# Side-chain substitutions in a minibinder against HybE

The target was HybE, a [NiFe]-hydrogenase assembly chaperone from Betaproteobacteria.

Target sequence: MSVTEAVRQLAAAFERIAATRMAGLPMNNPALRVAAVGFRPWQDGHLVGVLITPWAINLVLLGEQQGRALHLAADRRRTWDFPSGSYDFMGGEEAECGVFQFCSLFSPVFEFADQAGAEATAGEIMTALFVDAASATDQREAARLCGNSVLQAPTNRRGFLRGLVGGIKA

Starting binder: HKTPEEEKQSKKNFETFKEKLKIYLKLMMEMKKHKKGSEEWNKLKIDFDKARKFIKDLLRKYPDEYYVPFVIPLLE

Predicted starting complex, target first:
């Protein structure tokens, strides 16, 4: 219940942002809408999942208890370690959902033709996040993290690096 | 918190930001149509780098604008 409420609040806050402050910006993909995918409890009482917006697909960390655990990181970058690798997060805060951290995996998101493809990719991201990079068919994971259900051919380090944060670039 | 003058400047900054962002995104998509290092790619890259730098400088000058955190990943 607390997971569902925290995730609902995050999605509602970003739906309002998309309809107001981010409305009409040229980086928006009109085929996409806000959706929270694969959120689950993680270490230290945090929640982790993927947030889809018209302008980015982000890995998001929430604090279950009013976000207090994440407050110290809201104004800087912090590295978090997952089985798949280490990812640098930025701090964020919104009145309607509190303090969070995020790592942008896709920005912009014009490569996604529709919401279903974006949500499928978000689900694959959450699976890949918890698979050890050394044992996790790294090439297959990199291909999935580069694209949606119409997979990009396994290519260079750019696709792999998007899934590992250290290579995520605009 | 903002004075009327600061509010006017913030609206102007936002319009400038939107115009430069359109240019940046258009150049990004056009560059993808050409082989890296080709004559066409190199010509576009000059303007692309200028647009990116302009936007980065604008965000550094006005870091409190609400859209700044959402744009930074696009410029990296």
């Amino acid at each position: 219940m607390s997971v569902t409420e925290a995730v609902r609040q995050l999605a509602a806050a970003f739906e309002r942002i998309a309809a107001t402050r981010m409305a009409g910006l040229p980086m928006n993909n009109p085929a996409l809408r806000v959706a929270a995918v694969g959120f689950r409890p993680w270490q230290d009482g945090h929640l982790v999942g993927v947030l889809i917006t018209p302008w980015a697909i982000n890995l998001v960390l929430l604090g279950e208890q009013q976000g207090r655990a994440l407050h110290l990181a809201a104004d800087r970058r912090r590295t978090w370690d997952f089985p798949s690798g280490s990812y640098d997060f930025m701090g964020g805060e919104e009145a309607e959902c509190g303090v969070f951290q995020f790592c942008s995996l896709f920005s912009p998101v014009f490569e996604f033709a529709d919401q279903a493809g974006a949500e499928a990719t978000a689900g694959e991201i959450m699976t890949a996040l918890f698979v050890d990079a050394a044992s996790a068919t790294d090439q297959r994971e990199a291909a999935r993290l580069c694209g949606n259900s119409v997979l990009q051919a396994p290519t260079n380090r750019r696709g792999f690096l998007r899934g590992l944060v250290g290579g995520i670039k605009a | 918190h903002k004075t009327p003058e600061e509010e006017k400047q913030s609206k102007k900054n936002f319009e400038t930001f939107k115009e430069k962002l359109k240019i940046y995104l258009k150049l990004m998509m056009e560059m993808k149509k050409h082989k890296k290092g080709s004559e066409e790619w190199n010509k576009l890259k000059i303007d692309f780098d200028k647009a990116r730098k302009f936007i980065k400088d604008l965000l550094r000058k006005y870091p409190d604008e609400y859209y700044v955190p959402f744009v930074i990943p696009l410029l990296e």

All structures and binding outcomes here were computed, and none was measured experimentally.

## Helix 3 and its surroundings

Given lysine 18 to methionine and proline 73 to leucine, the model expected greatly diminished binding relative to the starting design. In binder helix 1, Met18 kept the contact with target Leu25 and added target Pro26. In helix 3, Pro73 had grazed target Ser104 and Ser107, whereas Leu73 leaned on target Phe102. Binder Leu25 also lost target Phe110.

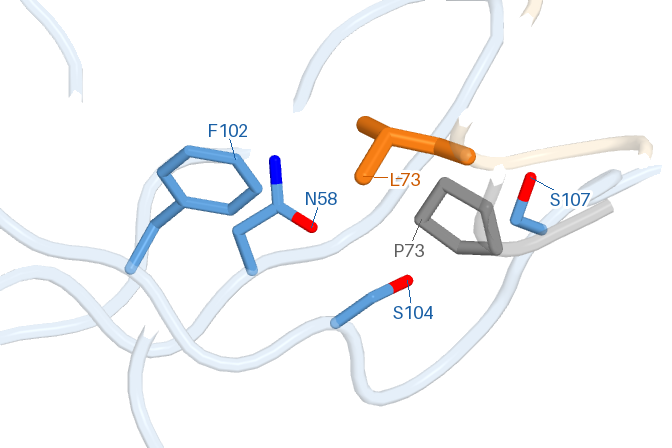
Proline 73 to leucine near target Phe102, Ser104 and Ser107, with the old side chain gray, the new one orange and target residues blue. These views use one predicted model apiece and draw its polar contacts as dashes; some don't hold up in repeat predictions, and the text doesn't count them.

For the variant combining phenylalanine 70 to tryptophan and glutamate 76 to lysine, the predicted verdict was an impaired binder. In a shifted pose, Trp70 kept target Met22 but exchanged target Trp55 for Phe14, Phe100 and Phe102. Lys76 hydrogen-bonded to the backbone of target Ser107, replacing glutamate's salt bridge to target Arg77. Either the bulkier ring or the reversed charge could have been responsible.

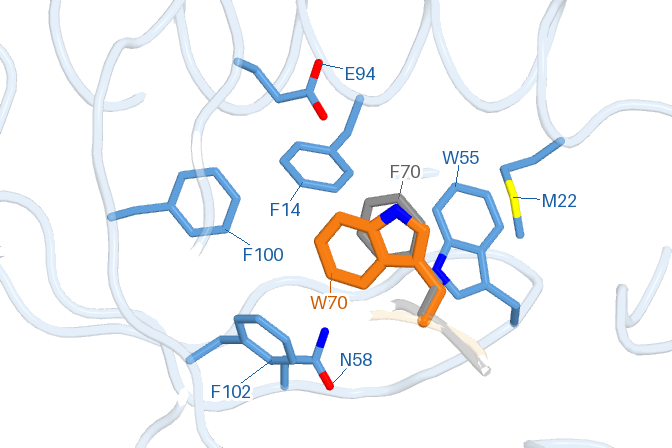
Phenylalanine 70 to tryptophan among target Phe14, Met22, Trp55 and Phe102.

The model suggested that proline 73 to histidine left affinity lower than before. The binder's His73 rested on target Phe102 where proline had skimmed two serines, so reaching an aromatic partner was apparently no compensation for losing proline.

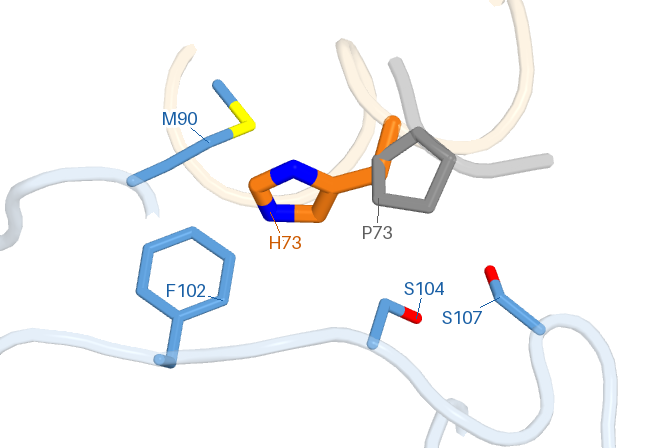
Proline 73 to histidine beside target Phe102, Ser104 and Ser107.

When proline 73 to leucine was made alone, predicted binding was far poorer. Leu73 lay against target Phe102 and Ser104, but proline's compact ring or constrained backbone probably suited this spot better. This substitution alone could have accounted for the first variant's decline.

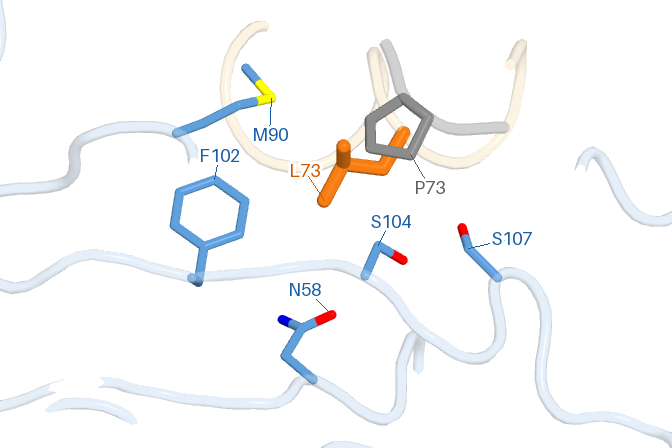
Proline 73 to leucine beside target Met90, Phe102 and Ser104.

Computationally, the binder carrying tyrosine 24 to phenylalanine and proline 73 to valine bound less favorably than the current lead, still the starting design. Neither ring at binder position 24 engaged the target steadily. Val73 met target Ser104 and the pose moved, bringing binder Val68 and Pro69 into contact but separating binder Leu25, Tyr66 and Phe70 from target Phe110, Arg21 and Met22, respectively.

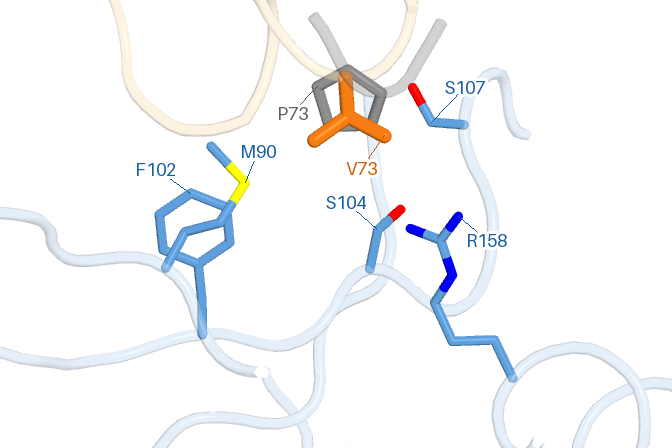
Proline 73 to valine near target Phe102, Ser104 and Ser107.

## Helix 1 and the ring at position 70

Given phenylalanine 17 to leucine, the model expected improved binding, and this variant became the current lead. Phe17 had rested on target Leu25, which the smaller Leu17 only brushed, and binder Val71 loosened from target Met27. These reduced contacts did not explain the gain.

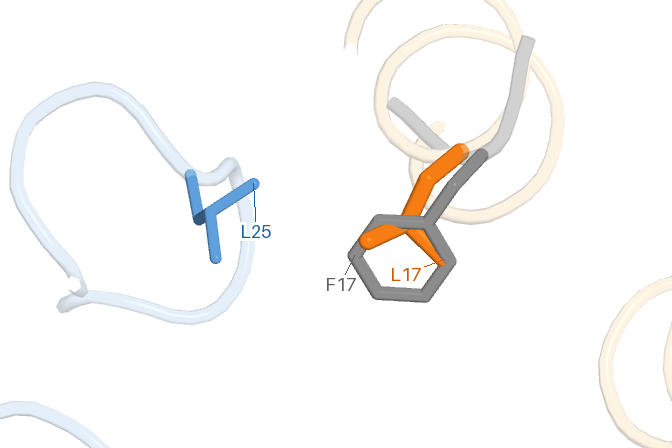
Phenylalanine 17 to leucine opposite target Leu25.

Leucine 21 to methionine with glutamate 76 to tyrosine drew a computed verdict of severely impaired binding. Met21 retained leucine's partners, target Pro26 and Met27. Glu76 only grazed target Arg158 in the current lead, and Tyr76 found no stable partner. The binder shifted, gaining contacts through its residues 67 to 69 while its Phe70 left target Met22. Neither substitution could be blamed separately.

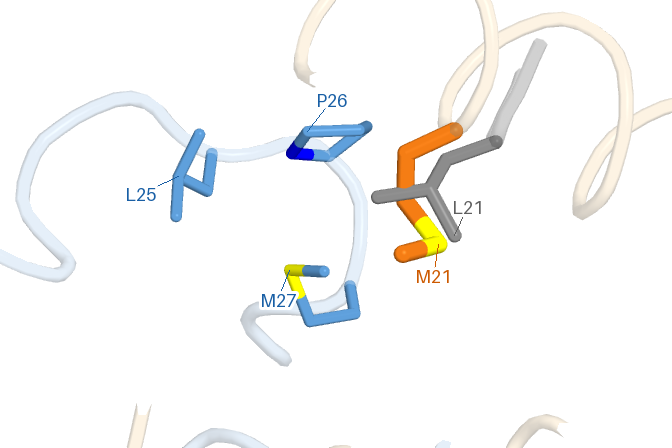
Leucine 21 to methionine against target Leu25, Pro26 and Met27.

The model suggested that phenylalanine 70 to leucine lowered affinity. The binder's ring had nestled against target Phe14, Ile17 and Met22. In a shifted pose, leucine kept the latter two but touched target Arg21 instead of Phe14. A broad aromatic face probably filled this hydrophobic patch better than a branched chain.

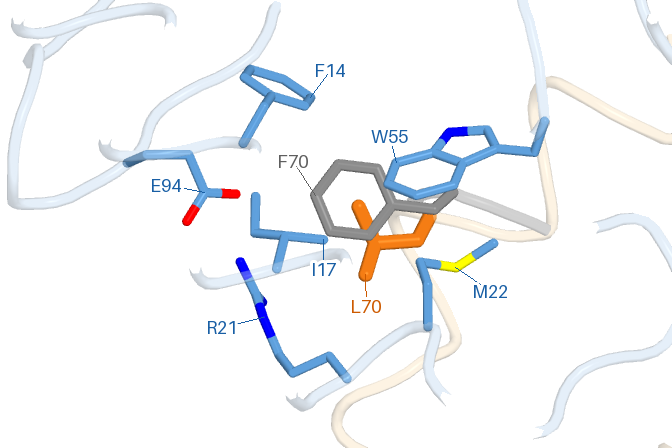
Phenylalanine 70 to leucine among target Phe14, Ile17, Arg21 and Met22.

With leucine 25 to glutamate, binding was expected to be much poorer. Binder Leu25 had covered target Pro26, Met27 and Phe110, whereas the variant could not be placed reliably on the target. A likely reason was the cost of stripping water from a carboxylate to set it against nonpolar side chains.

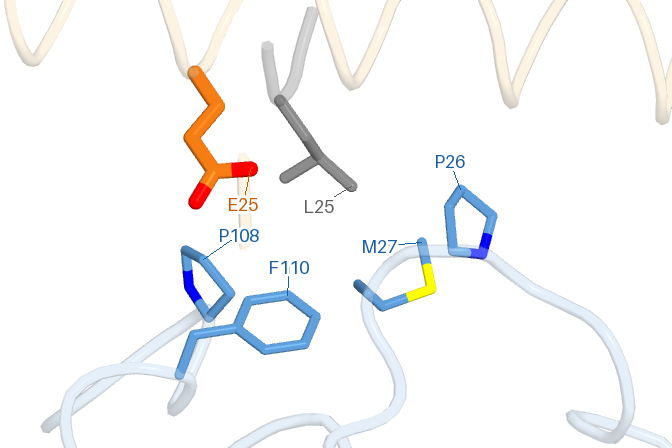
Leucine 25 to glutamate with target Pro26, Met27, Pro108 and Phe110.

Computationally, the binder carrying phenylalanine 14 to aspartate and leucine 25 to phenylalanine compared very unfavorably with the current lead. Binder Asp14 gave up the contact with target Leu25. Binder Phe25 kept target Met27 but traded target Pro26 and Phe110 for Pro108. Lost hydrophobic cover and excess bulk may both have contributed.

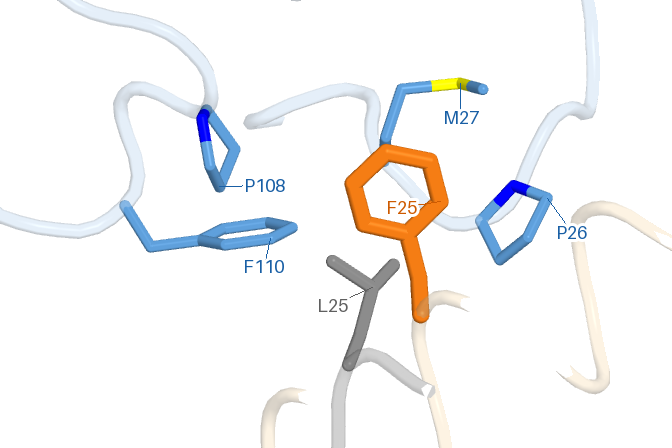
Leucine 25 to phenylalanine near target Pro26, Met27, Pro108 and Phe110.

## The middle of helix 3 and outlying positions

Given glutamine 9 to asparagine and phenylalanine 70 to tyrosine, the model expected essentially unaltered binding, and neither was kept. Binder position 9 had no lasting target contact either way. Tyr70 retained target Phe14 and Met22, swapped target Ile17 for Trp55, and hydrogen-bonded to target Glu94. That bond may only have repaid the cost of desolvating the hydroxyl.

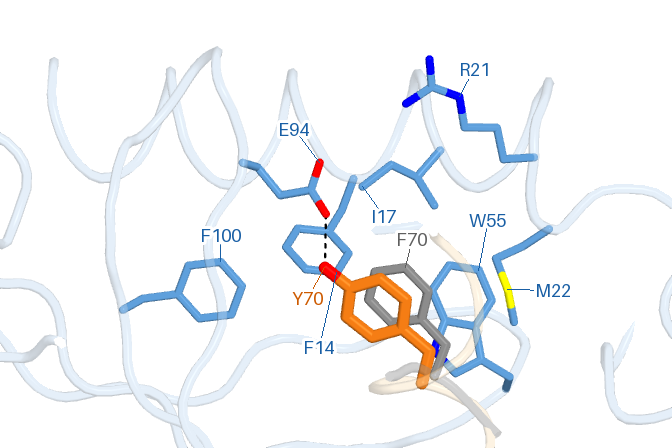
Phenylalanine 70 to tyrosine among target Phe14, Met22, Trp55 and Glu94.

For tryptophan 41 to tyrosine, the predicted verdict was an equivalent binder, leaving the current lead in place. Neither side chain at this helix 2 position held on to the target. The pose shifted nonetheless, with binder Pro69 gaining target Phe102 and binder Leu25 losing target Phe110.

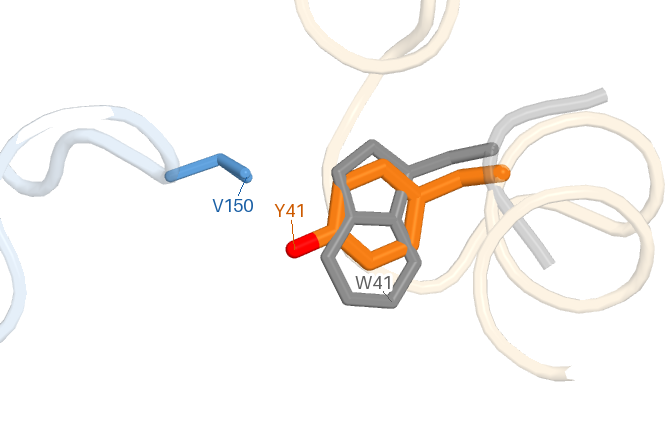
Tryptophan 41 to tyrosine, shown with target Val150.

The model suggested that leucine 17 to methionine with valine 71 to alanine left affinity far lower. The old side chains had lightly touched target Leu25 and Met27, respectively, and neither replacement maintained contact. As the pose shifted, binder Leu74 lost a backbone hydrogen bond to target Ser107, and binder Leu25 and Tyr66 lost packing partners. Even lightly engaged residues may have helped seat the binder.

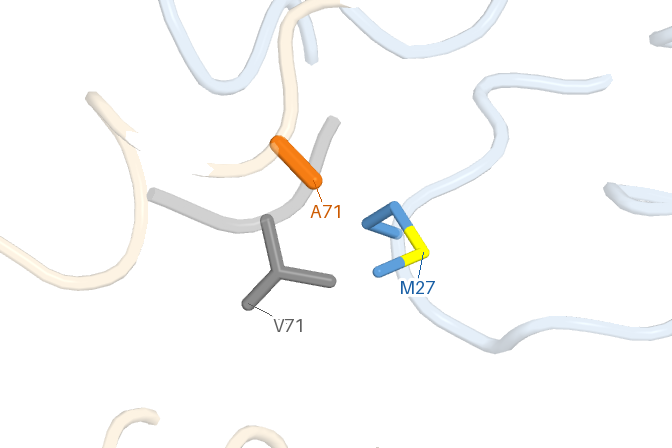
Valine 71 to alanine opposite target Met27.

When phenylalanine 70 to tyrosine was paired with isoleucine 72 to proline, predicted binding was far poorer. The binder adopted a different pose, with Pro72 on target Met22, whereas Ile72 had met target Met90. Tyr70 formed hydrogen bonds with target Trp55, Glu93 and Glu94. Since tyrosine had been tolerated earlier, suspicion fell on proline, which lacks an amide hydrogen and may have distorted helix 3.

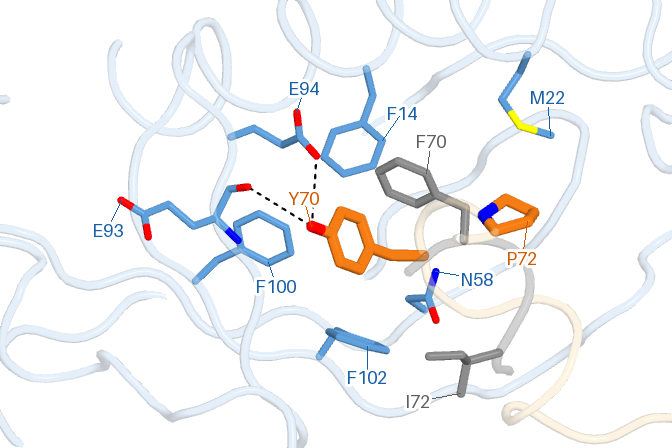
Phenylalanine 70 to tyrosine and isoleucine 72 to proline near target Phe14, Met22, Glu93 and Glu94.

## Helix 3 and the loop leading into it

Computationally, the binder carrying tyrosine 66 to aspartate and isoleucine 72 to tryptophan bound more favorably, and it became the current lead. In the binder's loop, Asp66 stayed against target Arg21 and added a backbone hydrogen bond to it. Trp72 lost isoleucine's contact with target Met90, while binder Val71 settled onto target Met22 and Met27. The new bond may have helped, although other contacts were lost and neither substitution was tested alone.

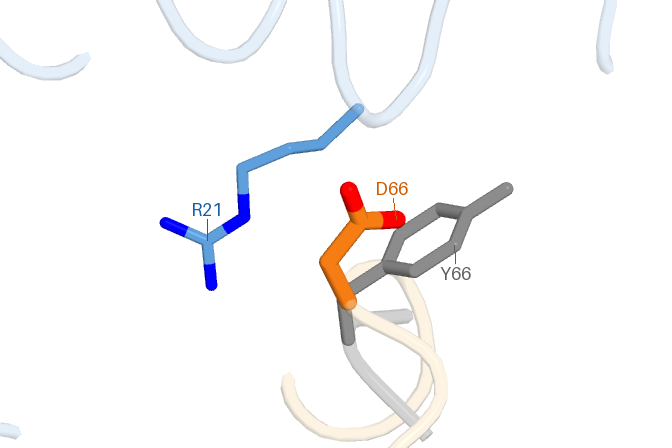
Tyrosine 66 to aspartate beside target Arg21.

Given aspartate 66 to glycine and proline 69 to leucine, the model expected improved binding, and both were carried forward. Gly66 preserved the backbone bond to target Arg21, suggesting that this bond needed no negative charge. Pro69 had merely skimmed that arginine, whereas Leu69 reached target Met90 and Phe102, suitable partners for a hydrophobic side chain. Binder Trp72 also engaged target Met90, so the pair plausibly improved coverage of these strands.

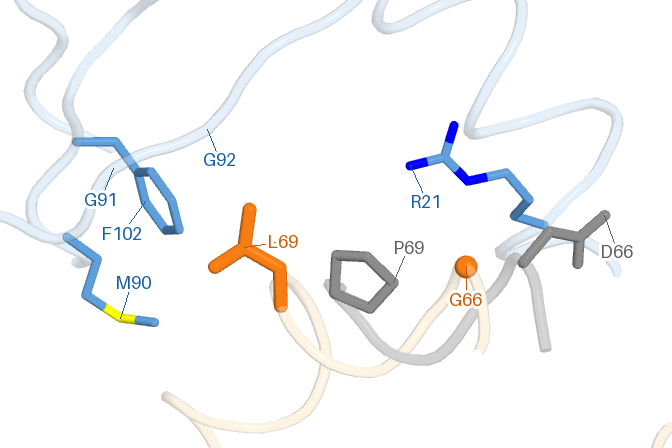
Aspartate 66 to glycine and proline 69 to leucine with target Arg21, Met90 and Phe102.

Glutamate 7 to isoleucine with phenylalanine 70 to tyrosine received a computed verdict of equivalent binding and was not retained. Binder position 7 remained without a steady partner. Tyr70 kept all of phenylalanine's contacts, adding target Phe100 and Phe102 and a hydrogen bond to target Glu94. Again, that bond came with no clear advantage.

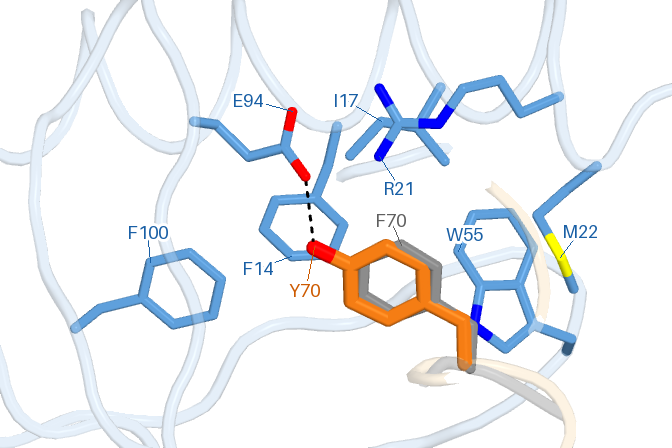
Phenylalanine 70 to tyrosine near target Phe14, Trp55, Glu94 and Phe100.

The model suggested that isoleucine 23 to glutamate with leucine 69 to glutamine left affinity about where it was, so the current lead stood. Binder position 23 made no persistent target contact in either form. Gln69 kept target Phe102 and hydrogen-bonded to the backbone of target Gly91, perhaps offsetting the loss of target Met90 by both Gln69 and binder Trp72.

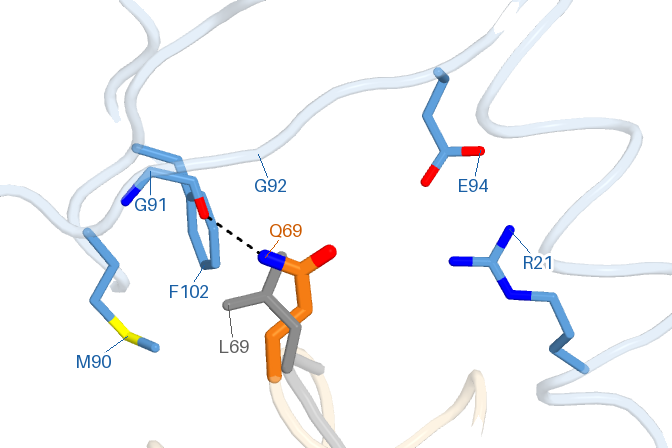
Leucine 69 to glutamine beside target Met90, Gly91 and Phe102.

## The whole interface

The best design carried phenylalanine 17 to leucine, tyrosine 66 to glycine, proline 69 to leucine and isoleucine 72 to tryptophan. Its predicted binding was far better than the starting design's, and its interface was modelled with confidence.

Final binder: HKTPEEEKQSKKNFETLKEKLKIYLKLMMEMKKHKKGSEEWNKLKIDFDKARKFIKDLLRKYPDEGYVLFVWPLLE

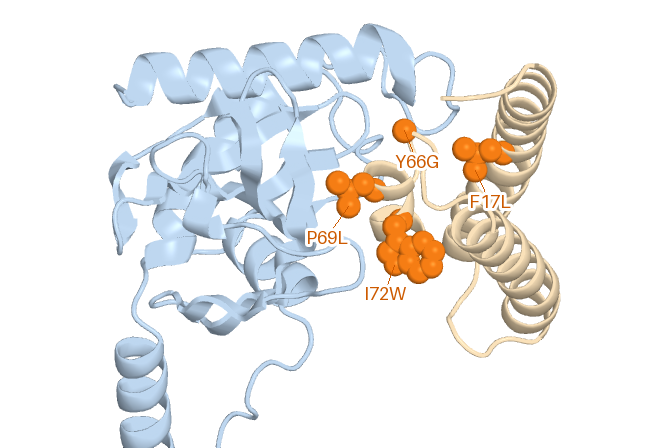
The final complex, with the target pale blue, the binder pale orange and side chains differing from the start as orange spheres.

The predictions favored a hydrophobic face on binder helix 1, with Phe14, Leu17, Leu21, Leu25 and Met28 covering the target's Leu25, Pro26, Met27, Pro108 and Phe110. In helix 3, they favored phenylalanine or tyrosine at 70 against target Phe14, Met22 and Trp55, compact proline at 73, and nonpolar Val71 and Leu74 on target Met27. Leucine or glutamine at binder position 69 suited target Phe102, with binder Trp72 nearby. The best design's polar links were a backbone bond from Gly66 to target Arg21 and a salt bridge from Glu76 to target Arg77.

On the binder, the predictions disfavored negative charge at 25, leucine at 70, every tested replacement of Pro73 and, less certainly, proline at 72 or removal of Glu76. Extra contacts alone were an unreliable guide to predicted affinity.